Scientist: What is the target?

Colleague: It is a lipid A biosynthesis acyltransferase from a Planctomycetota bacterium, possibly just one domain of it. The site is a mostly helical surface where arginines surround a hydrophobic patch. All structures and binding effects discussed here are computed predictions, not experimental findings.

Scientist: The target sequence is MTPLPPLGAATSLLLRGTRVIPTWFAWWCGGLIGHAFSLLPLRDSLRCREHLRIAYPDADARWIERTARKTFRHAGRMALWSFATLGRDPRSLRRGIPVEGADNLREVVRACRRGEGTVGFTGHFGNWELLSRVGATVIPSTVIGRRLRSAFADAFMREVRASGGSRVLYQDDDVRASVRELRSGRMLGVLADQDVPRLAGIFVPWFGQPAFTPSAPAALALMSGGAVQPIFLFERAGRWVLHLGPRRIFTRGKDRAADISEITAWAMAYEEALVRRSPHQWVWWHRRYKTRPEDRPAAARA

The starting minibinder, 68 residues long, is MDILEELDKMDLPEQIKKLKRLRREYLKAKKEKGNEDNPEYVKKRDEFWDYAWSLYVYLGGKYPFYDD

Computed backbone of the complex, before any changes:
Amino acid sequence: MTPLPPLGAATSLLLRGTRVIPTWFAWWCGGLIGHAFSLLPLRDSLRCREHLRIAYPDADARWIERTARKTFRHAGRMALWSFATLGRDPRSLRRGIPVEGADNLREVVRACRRGEGTVGFTGHFGNWELLSRVGATVIPSTVIGRRLRSAFADAFMREVRASGGSRVLYQDDDVRASVRELRSGRMLGVLADQDVPRLAGIFVPWFGQPAFTPSAPAALALMSGGAVQPIFLFERAGRWVLHLGPRRIFTRGKDRAADISEITAWAMAYEEALVRRSPHQWVWWHRRYKTRPEDRPAAARA
Amino acid sequence: MDILEELDKMDLPEQIKKLKRLRREYLKAKKEKGNEDNPEYVKKRDEFWDYAWSLYVYLGGKYPFYDD
């Protein structure tokens, strides 16, 4: 019986094997698979259309349908392109990615050198998996991830995230670890645009409707100097673009709930503006409005 | 990241001079034995492109180096 390679070795072999997939082929196949999915009456495809109608109540049915199809084509392209590039050096991938907001990037890198941490607000817009890999090559960063049930899948995803030089914390780790990372000058990257009912949260506007949003990212910023910066990686004209929004310092006031609300609303409004420029690049099939204000009266009153 | 700190210590002529030197070294290594299995080629390629990308960012993202 031939012994299997160690878990780390098997992970490395899989990553190297993906390099034979041409990126243009992955992109083309991803688009086809996504398009086919968008035509099926599946829960996610129907929910995408429902959420687009909520977000764009004045849009006609033709626009809603076209945008839903583009949404799943993008999702397929992002997934397969990202899979085909898992074994590639993130520094090599970075070379083909222009930067929007280069002055903002220089500012955060210099802040990191001064020991000034930053909460990097991002979301499920564009290609957030590639963002974590590429962003880490230029900004000393830590990402918060979820443990996967499969030990192999979890080890694989850790290797992928670490390949750009990022540190990884888990959602169930002590919050003090996240604060220490920020106080060491690193960017703490967070995906802040999901309704997670089990977490503490507040309601902020999202396309004109109240959306329950985790409060921990804003709270972490306030615990560690108040620096917040939007960061995204998305597609424009057939290319990935790394986008850095302005780095903003929020100071503690008298009312912590008001401070959290201000930061969170600002960050979500920034993402909403990006989504409005390219709607098909956001995850319209996610249950963004799952938690209702009547379910959380304390959070709704804040 | 370290490259942006290095760039702060140089004026523009010095920055360009280093870019040209790294480009020459990269193209020489590429012409001699340019494949991804050759560690000397990979070293020169990565050194040049990492510097070029950092200089692109340093100069405000206005001078594309991706066409080469």

How do they meet?

Colleague: Mainly through binder helix 3. Its W53, Y56 and V57 cover the patch around target V99 and L105, while its D46 and D50 pair with target R95 and R94. From helix 1, E5 and D8 reach target R113 and R110. This is our first template, the best design so far, against which each variant is judged.

Scientist: What happens with W53R+V57I+Y58N?

Colleague: It ranks worse and has no reliable pose. Binder W53 lies against target R94, V99, L105 and V138 in the template, so arginine would bring positive charge into a greasy spot flanked by arginines. That is a plausible cause, though the other two mutations could contribute.

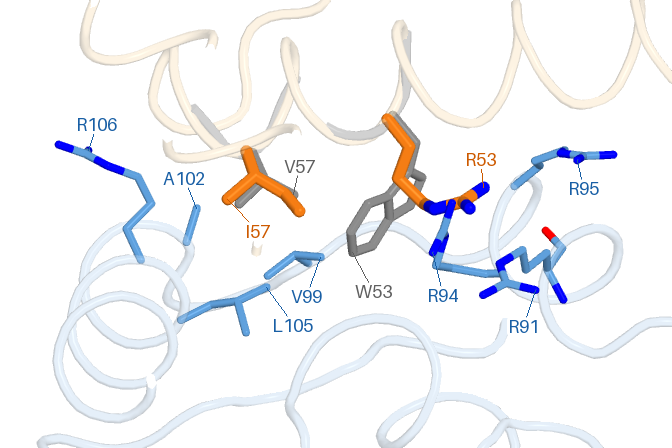
W53R and V57I overlaid on the template's pose near target R94, V99 and L105, with old side chains gray, new ones orange and target residues blue. Here and below, any dashes link polar atoms that lie close in one sampled model; the text goes by what most predictions agree on, which may be fewer bonds.

Scientist: And D2G+D46N?

Colleague: The modelled interaction gets much stronger, and this becomes the template. Binder position 2 only grazes target R113 either way. On helix 3, D46 pairs with target R95 but sits near the negative target D89; neutral N46 rests against target R91 instead. Binder R45 gains contacts with target D89 and S92, and binder D37 pairs with target R19. Relief of repulsion may explain it, but neither mutation is tested alone.

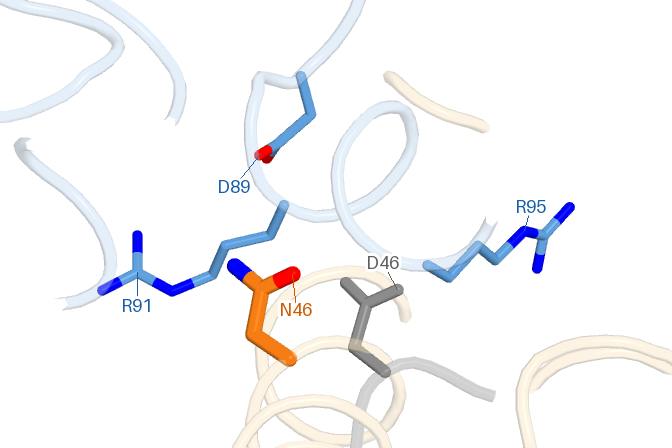
D46N beside target D89, R91 and R95.

Scientist: What about N46Y?

Colleague: That ranks far worse, with no dependable placement on the target. The ring may be too bulky for the space where asparagine meets target R91.

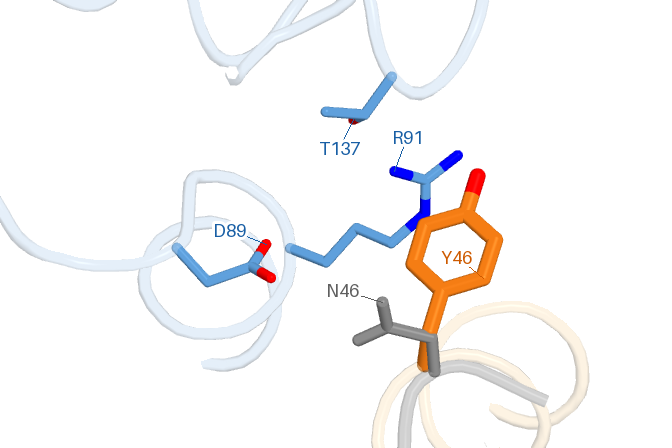
N46Y overlaid on the template's pose near target D89, R91 and T137.

Scientist: How does R45K+Y56Q+V57I fare?

Colleague: The modelled interaction weakens. Binder K45 keeps the salt bridge to target D89 but loses the hydrogen bond to S92. Binder Q56 gives up tyrosine's packing and backbone hydrogen bond at target V99. I57 reaches further, to target V99 and A102, yet the gains apparently fail to cover the losses.

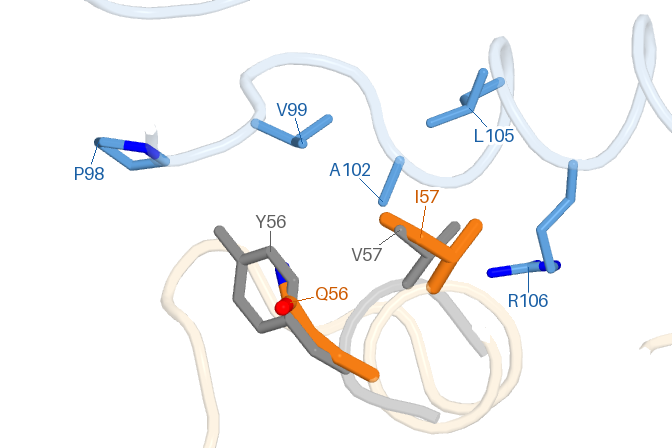
V57I and Y56Q with target P98, V99, A102, L105 and R106.

Scientist: Does E5D change anything?

Colleague: The ranking is essentially level, so the template stays. The shorter acid on helix 1 still forms a salt bridge with target R113, suggesting that either length serves.

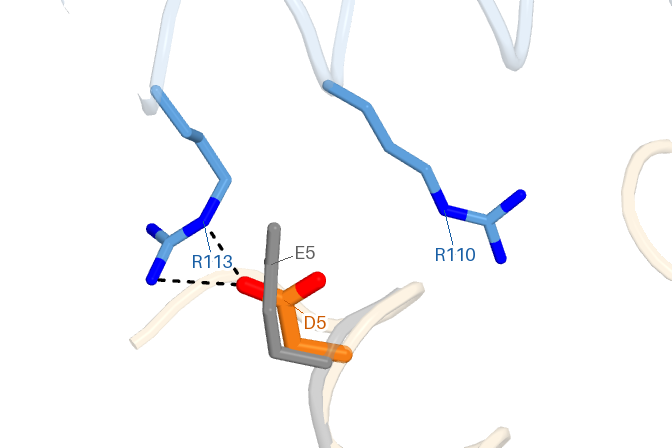
E5D near target R110 and R113.

Scientist: What does P64N do?

Colleague: It ranks better and is carried forward. Neither residue at this loop position makes steady contact with the target. Elsewhere, binder W49 gains packing against target R91 and S92, while binder R45 loses its bond to S92. A more flexible loop might let the binder settle differently, but the contacts offer no direct explanation.

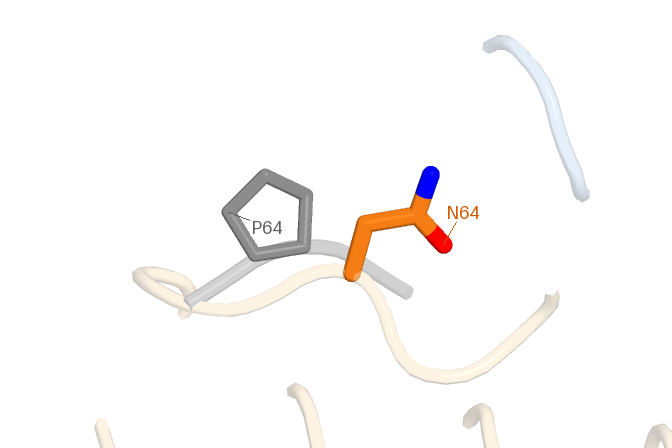
P64N, with no target residue close enough to draw.

Scientist: And R45K+W53F?

Colleague: This pair ranks worse. Binder F53 retains tryptophan's contacts with target R94, V99 and V138 and adds L105. K45 still pairs with target D89 but no longer packs against it, and binder W49 comes away from target R91 and S92. The loss seems to lie around positions 45 and 49.

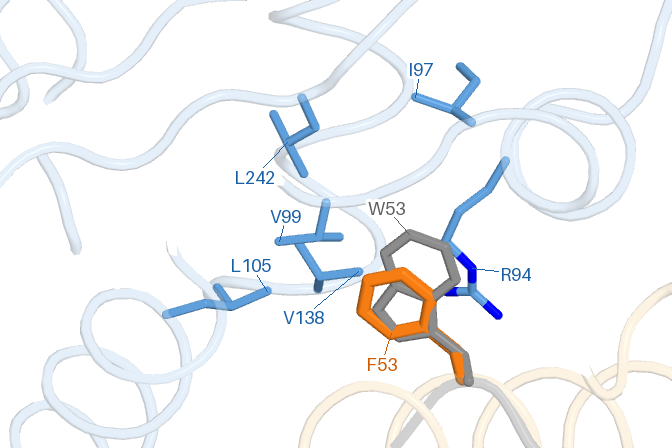
W53F among target R94, V99, L105 and V138.

Scientist: What about K33Y+R45K?

Colleague: The modelled interaction becomes much weaker. Position 33, on binder helix 2, has no lasting target contact with either side chain. Again K45 loses the packing against target D89, and binder W49 loses target R91 and S92.

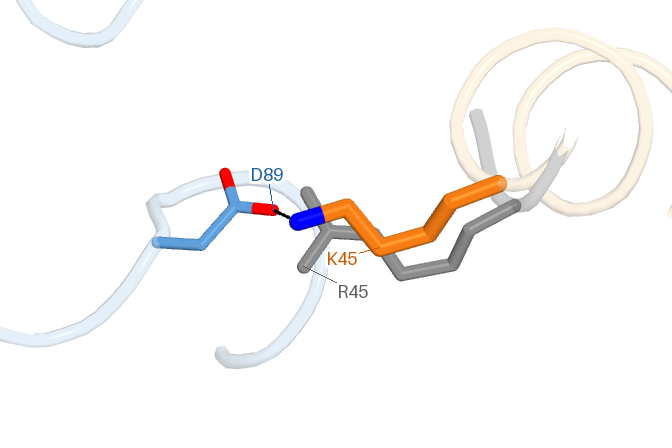
R45K beside target D89.

Scientist: How does N46S compare?

Colleague: It ranks far worse, and its pose is uncertain. Serine is small and neutral, so avoiding bulk and negative charge is not enough. Asparagine's particular reach and amide group probably suit the space beside target R91.

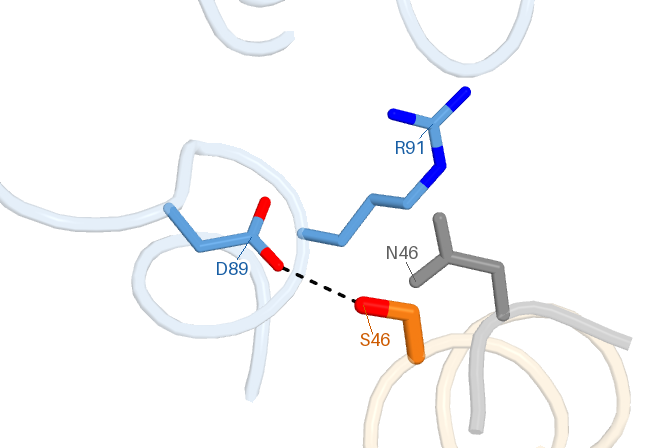
N46S near target D89 and R91.

Scientist: What comes of M1E+R45H?

Colleague: A weaker modelled interaction. The binder's first residue only brushes target R113, before and after. H45 hydrogen-bonds to target S92 but forfeits the salt bridge with D89, as might be expected of a mostly uncharged side chain. Binder W49 also loses its packing against target R91 and S92.

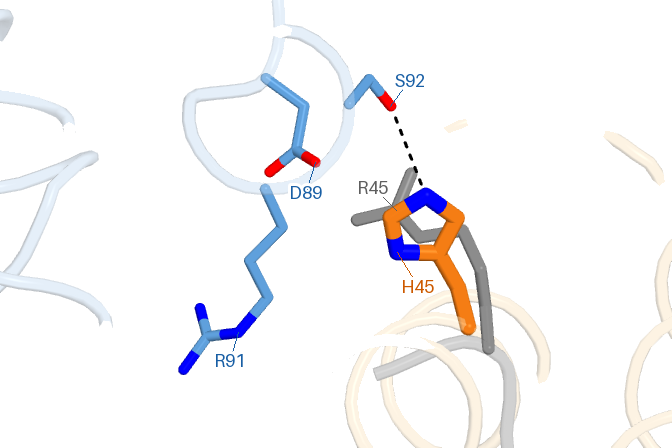
R45H with target D89, R91 and S92.

Scientist: And R45K by itself?

Colleague: It ranks far worse. The salt bridge to target D89 survives, but the packing there goes, along with binder W49's contacts to target R91 and S92. In this template, charge alone seems insufficient: arginine's broad, flat tip may also help seat the tryptophan one helical turn away.

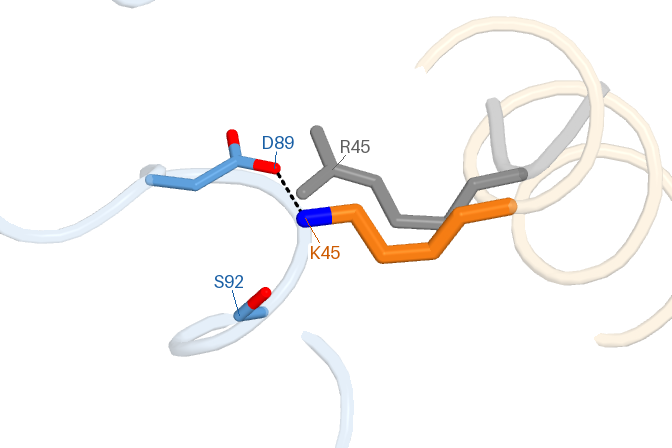
R45K near target D89 and S92.

Scientist: What does D37E do?

Colleague: The ranking hardly moves, and the mutation is not kept. This binder loop residue goes from skimming target R16 to having no steady contact, so little appears to be at stake.

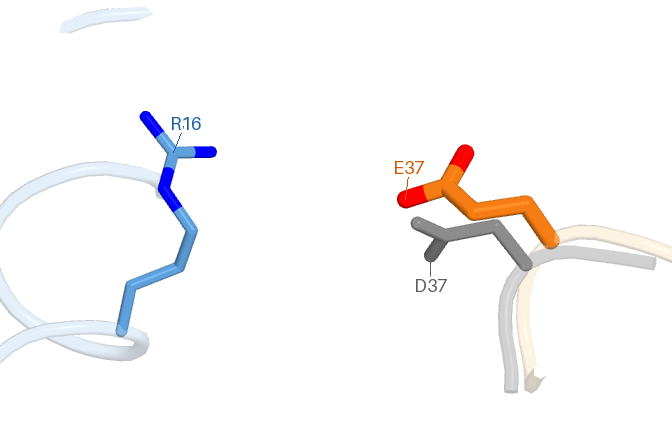
D37E near target R16.

Scientist: How about R45K+W49D+W53F?

Colleague: The modelled interaction gets stronger, and all three enter the template. Where binder W49 lies against target R95, D49 forms a salt bridge with it, despite sitting near target D89. K45 bonds to target D89 and S92, and F53 covers the hydrophobic patch. Binder Y26 also gains a hydrogen bond to target R95, and binder E5 a salt bridge to target R110.

Since R45K+W53F ranks worse against the same template, W49D makes the difference in this combination. Perhaps lysine becomes acceptable once position 49 relies on charge pairing rather than ring packing.

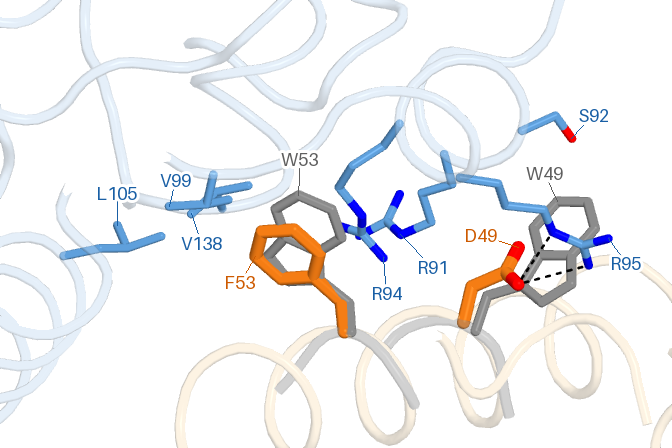
W53F and W49D with target R91, R94, R95, V99 and L105.

Scientist: What happens with N46Q+D50Y?

Colleague: It ranks far worse, with no trustworthy pose. Tyrosine cannot make binder D50's salt bridges to target R91 and R94, and glutamine lengthens the side chain beside R91. Either could be responsible.

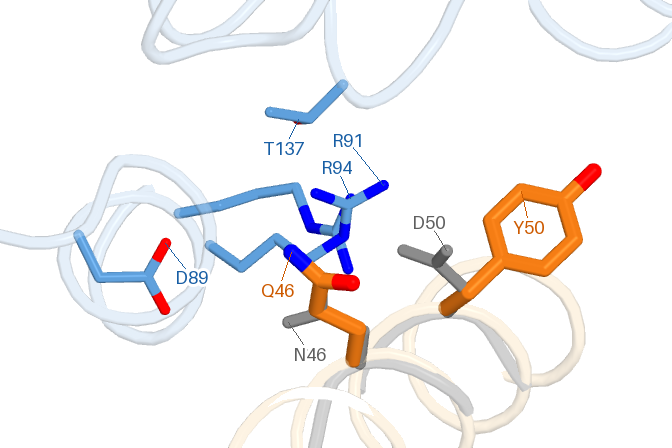
D50Y and N46Q overlaid on the template's pose near target D89, R91 and R94.

Scientist: And E36Q+N46Y+F53Q?

Colleague: The modelled interaction is much weaker, and no clear pose emerges. The variant removes the binder loop charge that pairs with target R19 and puts a polar group on the hydrophobic patch. It also includes N46Y, already unfavorable alone in an earlier template, so the blame cannot be divided.

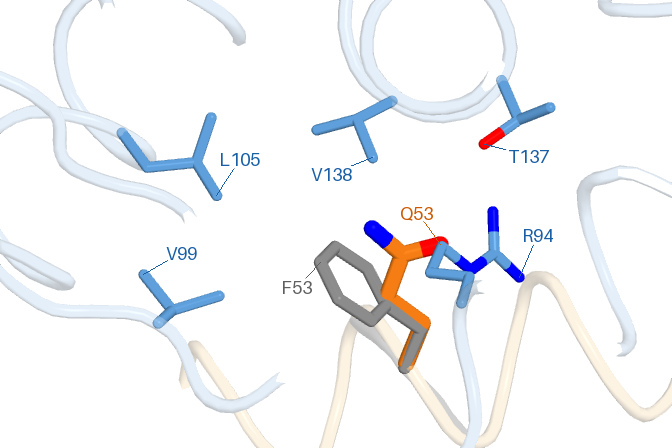
F53Q overlaid on the template's pose near target R94, V99, L105 and V138.

Scientist: What about D8N+E36R+K45A?

Colleague: This ranks far worse and cannot be placed reliably. In the template, these binder residues form salt bridges with target R110, R19 and D89, respectively. The mutations neutralize two charges and reverse the one facing R19, which probably spoils the electrostatic match.

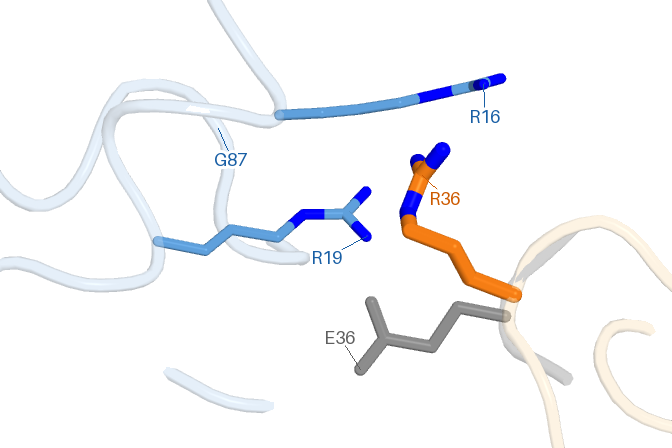
E36R overlaid on the template's pose near target R16, R19 and G87.

Scientist: How does G2T+F53L fare?

Colleague: The modelled interaction weakens sharply, leaving the pose unresolved. Leucine is hydrophobic but may not span target R94, V99, L105 and V138 as a ring does. Binder G2 has little target contact, though threonine there could alter the backbone.

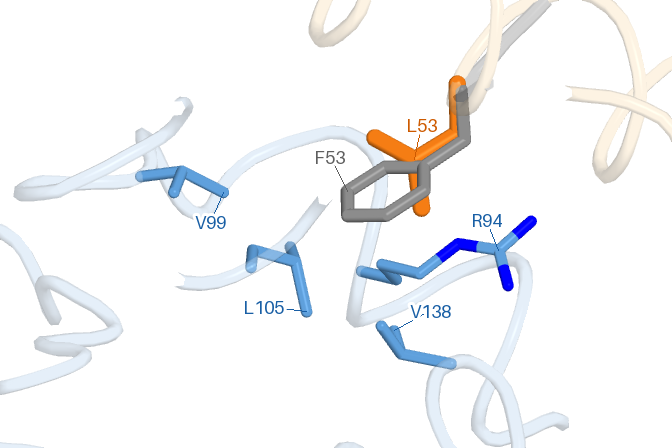
F53L overlaid on the template's pose near target R94, V99, L105 and V138.

Scientist: Which design is best overall?

Colleague: The one carrying D2G+R45K+D46N+W49D+W53F+P64N. It ranks far better than the start, and its interface is predicted with confidence. Its sequence is MGILEELDKMDLPEQIKKLKRLRREYLKAKKEKGNEDNPEYVKKKNEFDDYAFSLYVYLGGKYNFYDD

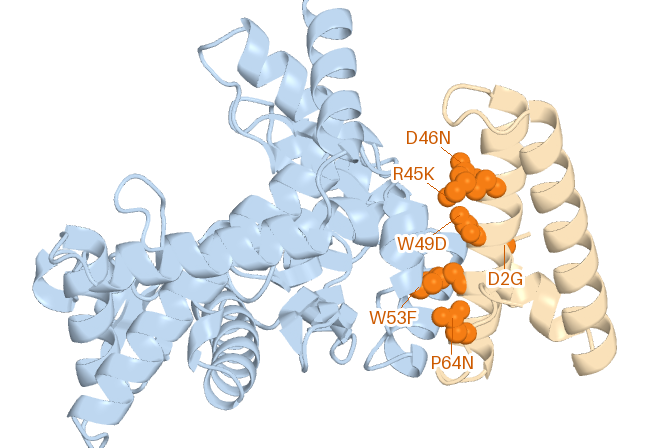
The whole final complex, with the target pale blue, the binder pale orange and side chains that differ from the start as orange spheres.

Scientist: So what does this target want from a binder?

Colleague: The predictions favor a helix with a hydrophobic center and well-placed charges around it. Binder position 53 suits an aromatic ring, with Y56 and V57 completing the cover over target V99 and L105. Acids at binder 49 and 50 meet target R95, R91 and R94, while those at 5, 8, 36 and 37 reach the outlying arginines.

Near target D89, the predictions favor asparagine at binder 46 and a positive residue at 45: arginine alongside W49, with lysine accepted alongside D49 and F53. Asparagine is also preferred to proline at binder 64, for unclear reasons. They disfavor tyrosine or serine at 46, and combinations that remove the ring at 53 or strip away the salt bridges.